Designing a minibinder against an MPN domain-containing protein

The binder covered a surface of an MPN domain-containing protein from Sphingomonadales where an exposed strand edge lay beside a helix bearing leucines, an asparagine and an arginine, with another arginine on a nearby loop. All structures and binding effects here came from computation, and none was measured.

Target sequence: MRLAIPAGVPTPSTAGTQSGQRNHMHLNAMLLYLREQIFAHGGGNEHLHAIFLDADRGFLADRRIVSGNGTALALRMRALFTMALQIGSRSLIVAHNHPSGDCRPSVHDIAATRRMAAIAAALDIELLDHIIITPDRAYSMRAGGDL

Starting design, 94 residues: MVEKLMKILEELLKEKKVKEILGKNVEKEVKLEDVEYKVALEPSSYEGKPGEEIESYLLKLRYKYKDEEGNERNGFEVLFVPVENIEKIIKKIE

Structure prediction before any mutation:
């Protein structure tokens, strides 16, 4: 039995419900959910987390992708997209933490994000956002104009 | 009420403490774009234990900073700030 869905996690859209924006995720609720998931095991190591969504941006699943210190990008992308295809995901949000406490993206973070978006698009999957997060702050690549 | 809060936060962000919050290479101009209230779980320092629910403000900030090569860049951040921390700051100023 799945535990209750945390507040702010995107849910499957139902037309004509209480919100006229049923297919849109709310940035701040997503950031708080990701903060919970990433820091449930402490923030001393870099962790990557993914949220897998259906075509209507409804929640399908989320997964922690095993952390690594910047050496195995290709392995993490293979794992990410393998999971996305197995789950039947049509869109994703990814997030990782910076143990340094600085949520600003590096040039390498931006380049990797854009490459990930291109791979996703080739698989008919939309990368909706890439979030960099620390316990007290977050950066959205989409809102910041880097995606 | 939210308008008063945003104005107070904008004044606080103009002070020297902005650099301590956002990092020492931030230029002086920080724009508070939005404030939203949420009940949030505070991150826990112990594995397997969720933090306690606390009332928080999420502040969307835009600013300019210089990167490590000296180039000016646009910065963006969302800060998670417990309500009680903001109330303490407001009382100290007034």
């Amino acid at each position: 039995m799945r535990l209750a869905i945390p507040a702010g996690v995107p849910t499957p859209s139902t037309a004509g419900t209480q919100s006229g924006q049923r297919n849109h995720m709310h940035l701040n609720a997503m950031l708080l959910y990701l903060r919970e998931q990433i820091f449930a095991h402490g923030g001393g190591n870099e962790h990557l987390h993914a949220i897998f969504l259906d075509a209507d941006r409804g929640f399908l699943a989320d997964r922690r992708i095993v952390s690594g210190n910047g050496t195995a990008l290709a392995l993490r992308m293979r794992a990410l997209f393998t999971m996305a295809l197995q789950i039947g995901s049509r869109s994703l949000i990814v997030a990782h933490n910076h143990p340094s406490g600085d949520c600003r993206p590096s040039v390498h973070d931006i380049a990797a994000t854009r490459r990930m978006a291109a791979i996703a698009a080739a698989l008919d999957i939309e990368l909706l956002d890439h979030i960099i997060i620390t316990p007290d702050r977050a950066y959205s690549m989409r809102a910041g104009g880097d995606l | 009420m939210v308008e008063k809060l945003m104005k107070i936060l904008e004044e606080l962000l103009k002070e020297k403490k902005v650099k301590e919050i956002l990092g020492k290479n931030v230029e002086k101009e920080v724009k508070l774009e939005d404030v939203e209230y949420k009940v949030a779980l505070e991150p826990s320092s112990y594995e397997g234990k969720p933090g306690e629910e606390i009332e928080s403000y999420l502040l969307k900030l835009r600013y300019k900073y210089k990167d490590e090569e000296g180039n000016e860049r646009n910065g963006f951040e969302v800060l998670f700030v417990p309500v009680e921390n903001i109330e303490k700051i407001i009382k100290k100023i007034e």

The binder's third strand paired with the target's backbone at D136 and A138, while its first two strands lay against target N28, L32 and R35. Each variant was made from, and compared with, the best design so far, called the reference.

1. I21A/Y65V replaced I21, in the binder's second helix, whose backbone hydrogen-bonded to target R137, and Y65, in its second strand, which rested against target R104. Predicted affinity fell sharply, and the variant could not be placed reliably on the target. Both side chains shrank, so lost packing at the interface or within the fold was a plausible cause.

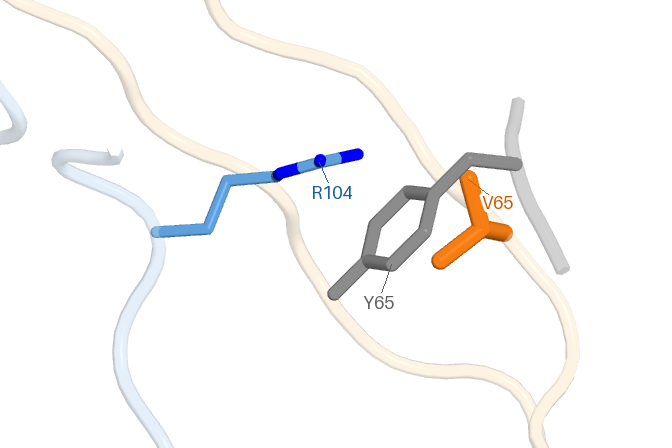
Y65V near target R104, overlaid on the reference pose, with the old side chain gray, the new one orange and target residues blue. Only one of the repeated predictions is pictured each time, with dashes for its possible hydrogen bonds; the text counts only contacts that most of the models share.

2. L58M/K60N changed the second strand, where L58 lay against target N28 and L32 and K60 only grazed L27 and N28. Predicted affinity rose, and this became the reference. In a shifted pose, M58 touched target N28, while N60 hydrogen-bonded to it and met H24. Binder E33 also reached target H24, and binder D67 and E68 reached V107. A short amide probably suited N28 better than lysine did, although neither replacement was tested alone.

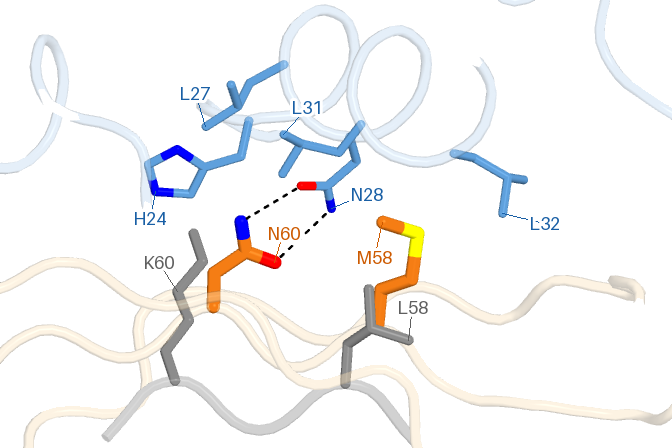
L58M/K60N with target H24, L27, N28, L31 and L32.

3. Y46F/L79N altered a loop tyrosine that brushed target G42 and G43 and a third-strand leucine lying against target R137. The predicted effect was strongly negative. The binder moved, putting F46 among target M30, Y33, I51 and F59, while N79 made little contact and hydrogen bonds to target H24 and N28 disappeared. The new hydrophobic patch apparently did not repay those losses.

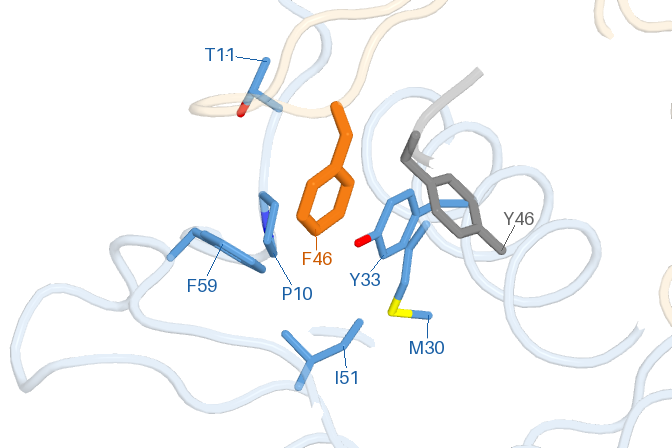
Y46F with target M30, Y33, I51 and F59, the old binder overlaid on the new pose.

4. L41K/E77N involved first-strand L41, whose backbone bonded to target R35, and third-strand E77, which touched target C103 and formed a salt bridge with R137. The pair was predicted to be highly deleterious, and no dependable binding mode emerged. Removing the acid beside one arginine or adding a positive charge near the other could each have been responsible.

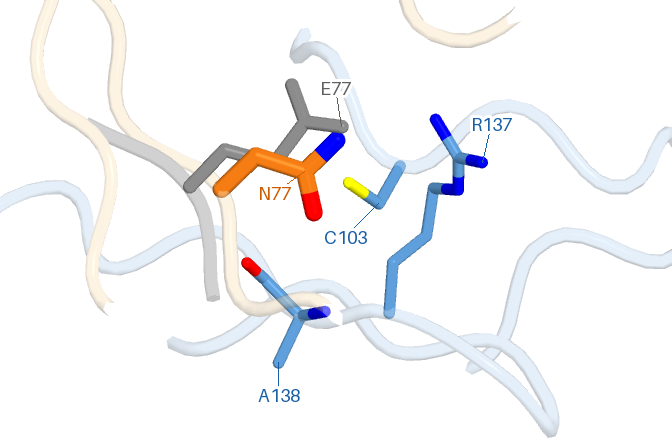
E77N with target C103, R137 and A138, overlaid on the reference pose.

5. In N25Y/D34H/V35Q, loop residue N25 had scarcely reached target R104, first-strand D34 had paired with target R22 and touched H24, and V35 had lacked a steady partner. Predicted affinity fell steeply, and the binder's position became uncertain. Loss of the D34 salt bridge may have contributed, but could not be separated from the other changes.

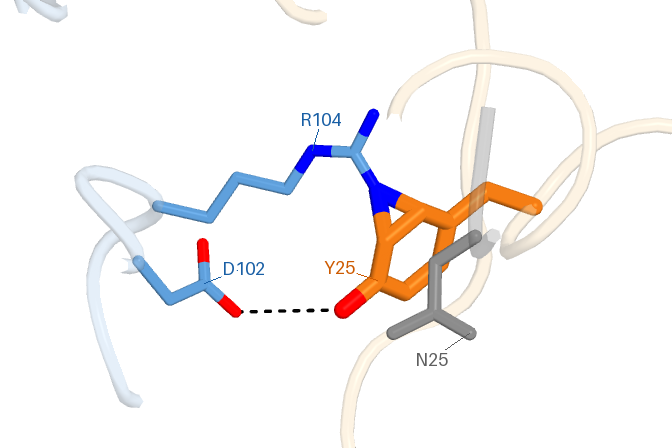
N25Y with target D102 and R104.

6. M6K/S56Y/L79N changed first-helix M6 and second-strand S56, neither in steady contact, along with L79, which lay against target R137. The combination was predicted to be beneficial and was carried forward. Y56 packed against target R35 and hydrogen-bonded to it, N79 still touched R137, and K6 stayed off the interface. Binder Y65 also gained target Y139. Tyrosine offers arginine both a ring and a hydroxyl, making Y56 a plausible but unproven contributor. L79N had also been in variant 3, so it evidently did not decide the outcome alone.

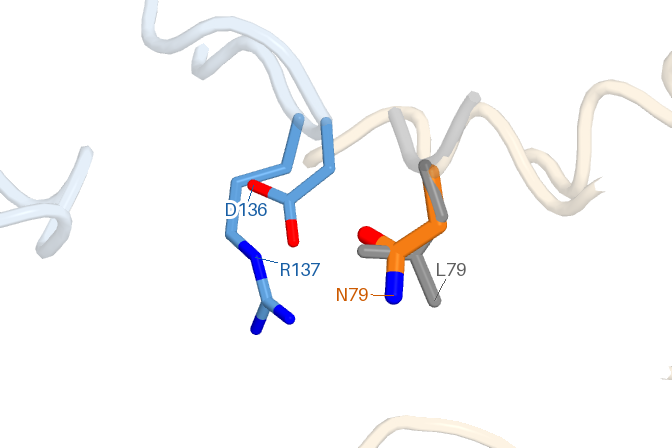
L79N with target D136 and R137.

7. E47M/M58K/F80L replaced loop E47, marginally near target H41; M58, against target N28 and L32; and third-strand F80, which contacted target L32, R35, D136 and R137 and paired with the D136 backbone. The predicted effect was heavily negative, with no convincing placement of the binder. A charge beside target L32 and a smaller side chain at binder position 80 may both have spoiled the hydrophobic centre.

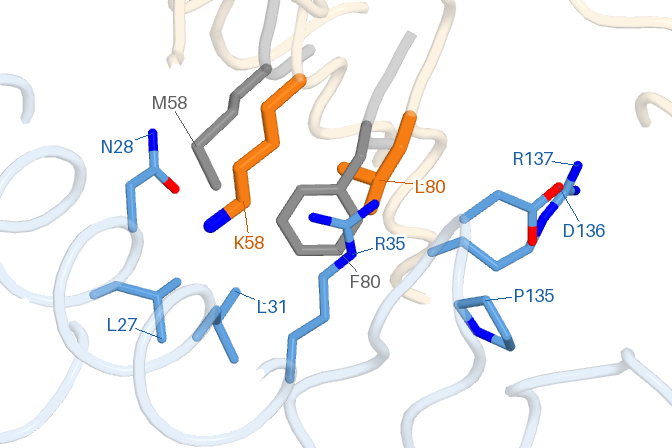
M58K/F80L with target N28, L31, R35 and D136, overlaid on the reference pose.

8. L22E/F76V changed second-helix L22, backbone-bonded to target R137, and third-strand F76, which touched target H24, L27 and A143 and paired with S140. Predicted affinity fell markedly. The binder shifted, E22 held no contact, and V76 lay against target Y139, A143 and G144 without the S140 pairing. Valine was probably too short to bridge the target's strand and helix, though the glutamate may also have mattered.

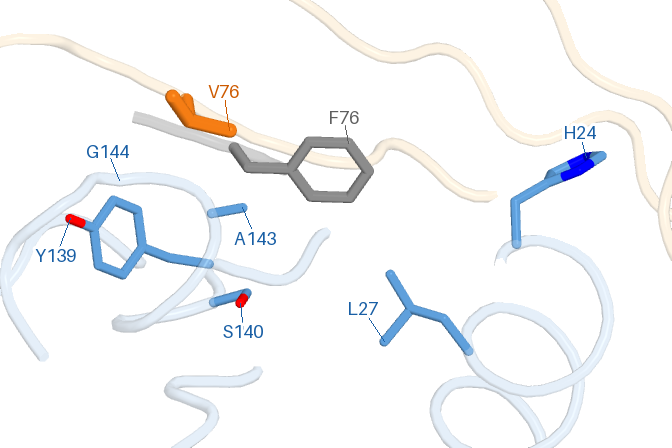
F76V with target H24, L27, Y139, S140, A143 and G144.

9. L22R/L41F/Y56R replaced L22 and L41, whose backbones bonded to target R137 and R35 respectively, and Y56, also a partner of R35. These were predicted to be strongly deleterious. Neither R22 nor F41 of the binder kept a steady contact, and R56 sat close to target R35, suggesting that repulsion compounded the lost hydrogen bonds.

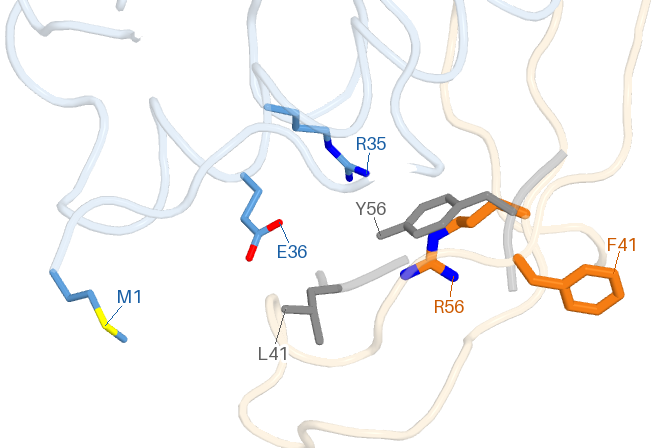
L41F/Y56R with target M1, R35 and E36.

10. N74E/E77I altered the third strand, where the N74 backbone bonded to target Y139 and E77 touched C103 and Y139 while pairing with R137. Predicted affinity fell a long way, and the model settled on no trustworthy complex. As in variant 4, the acid facing target R137 was gone, which pointed to that salt bridge without isolating it.

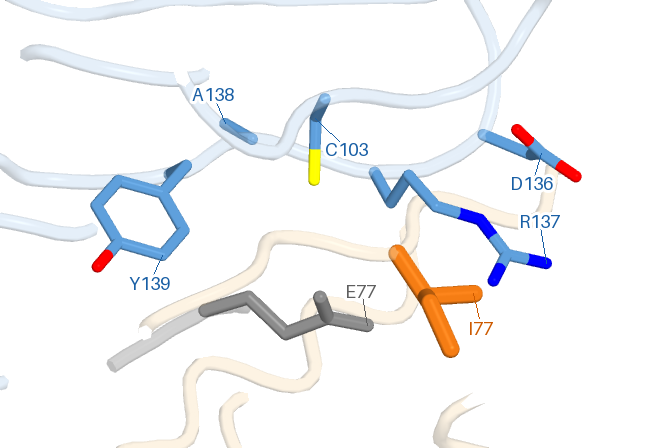
E77I with target C103, R137 and Y139, overlaid on the reference pose.

11. V26F/E52K changed two loop residues: V26 lightly brushed target R104, and E52 had no stable contact. The predicted effect was positive, and the variant became the reference. F26 still only skimmed R104, and K52 found no partner, so the contacts did not explain the gain.

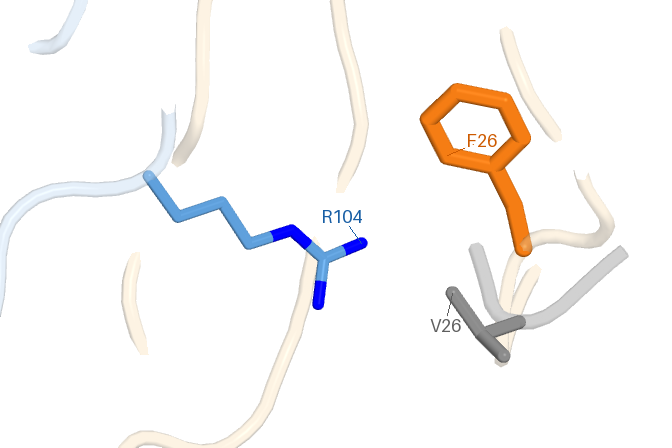
V26F with target R104.

12. K38E/M58L reversed the charge of first-strand K38, which lay against target L32, and restored leucine where M58 touched target N28 and L32. Predicted affinity fell substantially. In an altered pose, E38 hydrogen-bonded to target H24 and L58 retained only N28. Both had left target L32, so poorer cover of that leucine was a possible cause.

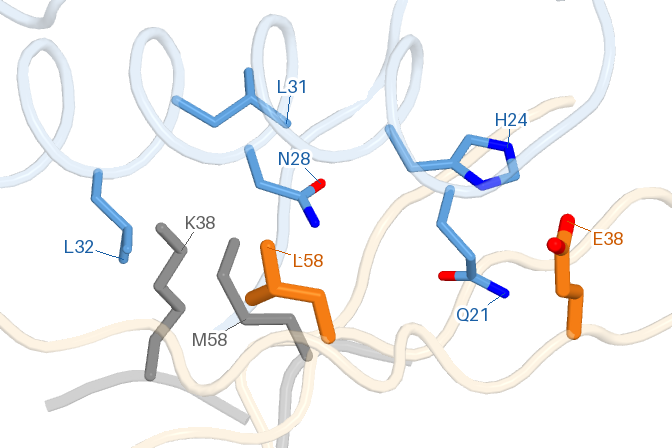
K38E/M58L with target Q21, H24, N28, L31 and L32.

13. E36K/E42A/Y63D replaced first-strand E36, which touched target M25 and hydrogen-bonded to N28; loop E42, at the fringe of target R35; and second-strand Y63, which lay against target R104 and bonded to it. The set was predicted to be severely deleterious. The pose changed, K36 lost its contacts, and A42 hardly reached target N28. D63 formed a salt bridge with target R104, but this apparently could not offset the lost packing and hydrogen bonds.

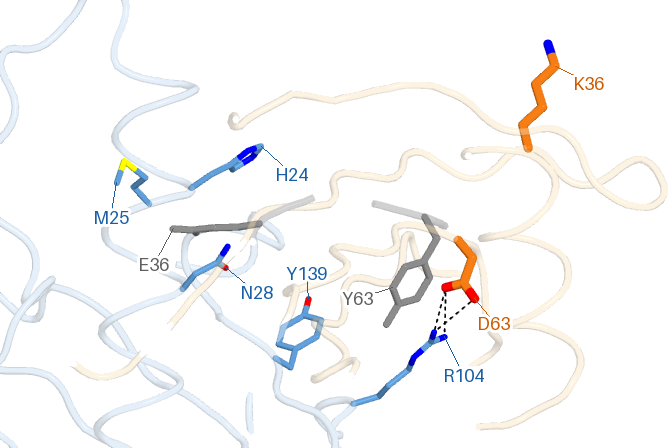
E36K/Y63D with target H24, M25, N28, R104 and Y139.

14. A40E/P43E/Y46V covered first-strand A40, against target L32, and the following loop, where P43 met target R35 and P135 and Y46 grazed F39. A large negative effect was predicted. E40 made only glancing contact, E43 and V46 made none that lasted, and binder E27 lost its salt bridge to target R104. Glutamates probably suited these nonpolar contacts poorly, even with an arginine nearby.

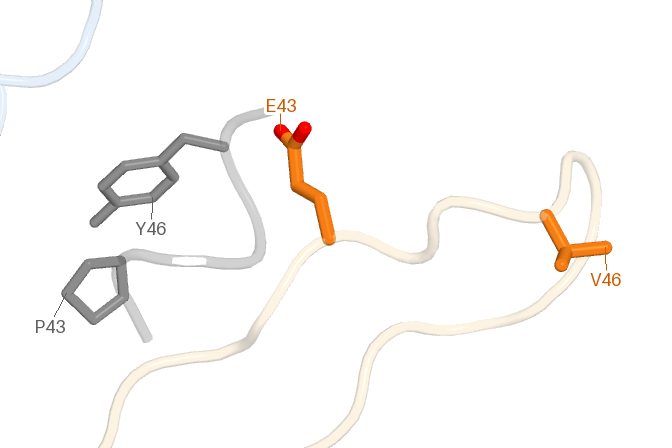
P43E/Y46V, the old binder overlaid on the new pose, with no target residue near enough to draw.

15. P43Y/E68H replaced the same proline, against target R35 and P135, and loop E68, which touched target S106 and V107 and bonded to the V107 backbone. The pair was predicted to be roughly neutral, and the reference stayed. Y43 spread over target R35, E36, F39, A40 and P135, whereas H68 disengaged. A gain in one loop may have cancelled a loss in the other.

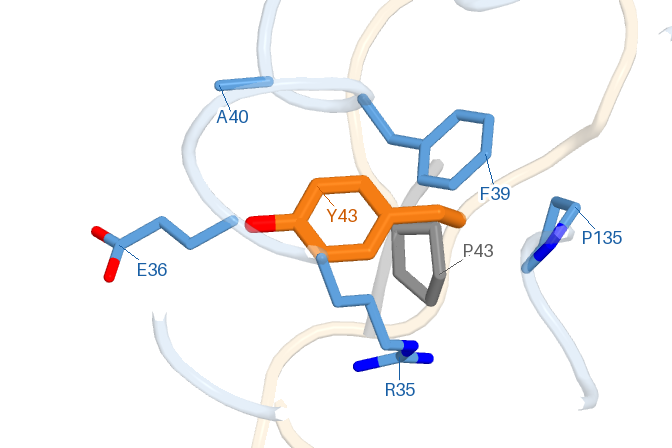
P43Y with target R35, E36, F39, A40 and P135.

16. Y56R/E68N changed the tyrosine hydrogen-bonded to target R35 and the glutamate at target S106 and V107. Predicted affinity fell sharply. R56 again lay close to target R35, and N68 made no lasting contact, although binder E42 gained a salt bridge to R35. Since variant 15 had tolerated losing E68, albeit with possible compensation, repulsion at position 56 seemed the likelier cause.

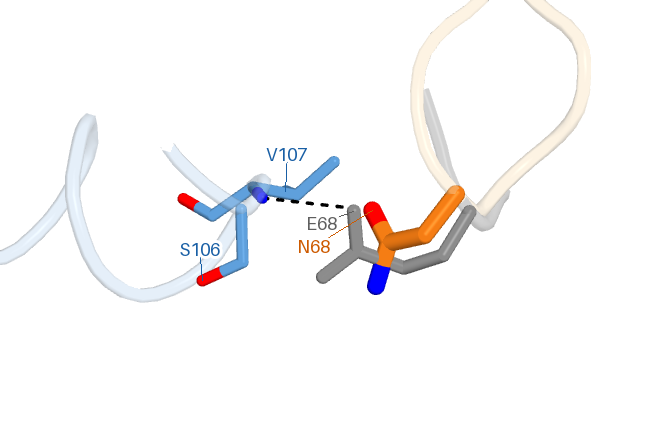
E68N with target S106 and V107.

The best design was variant 11, carrying M6K/V26F/E52K/S56Y/L58M/K60N/L79N. Its predicted affinity was far above that of the start, and its interface was modelled with confidence.

Final sequence: MVEKLKKILEELLKEKKVKEILGKNFEKEVKLEDVEYKVALEPSSYEGKPGKEIEYYMLNLRYKYKDEEGNERNGFEVNFVPVENIEKIIKKIE

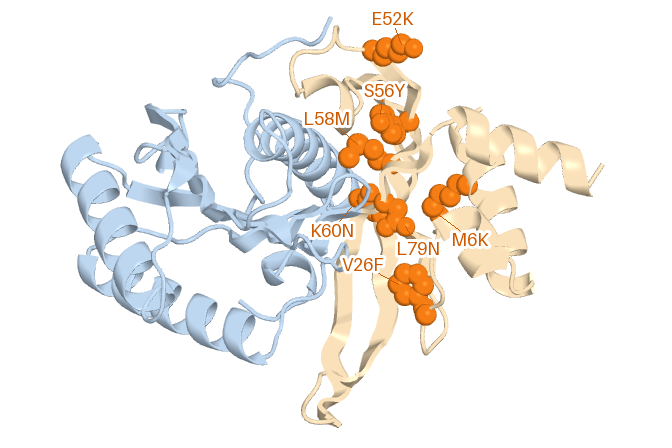
The final complex, with the target pale blue, the binder pale orange and side chains that differ from the start as orange spheres.

The predictions favored a binder strand paired with target D136, A138 and S140, with hydrophobic F76, V78 and F80 reaching target L27, L31 and L32 and acidic E77 facing R137. Along the target helix, they favored hydrogen-bonding partners for N28 (binder E36 and N60), aliphatic cover for L32 (binder K38, A40 and M58) and a tyrosine beside R35 (binder Y56). Binder Y63 and Y65 supplied aromatic packing against target R104, and position 43 accommodated proline or tyrosine.

They disfavored arginine facing target R35, loss of the acids at binder positions 36 and 77, smaller side chains in place of the interface aromatics, and new charges at 22, 40, 43 or 58. Because every variant combined replacements, these single-position preferences remained inferences.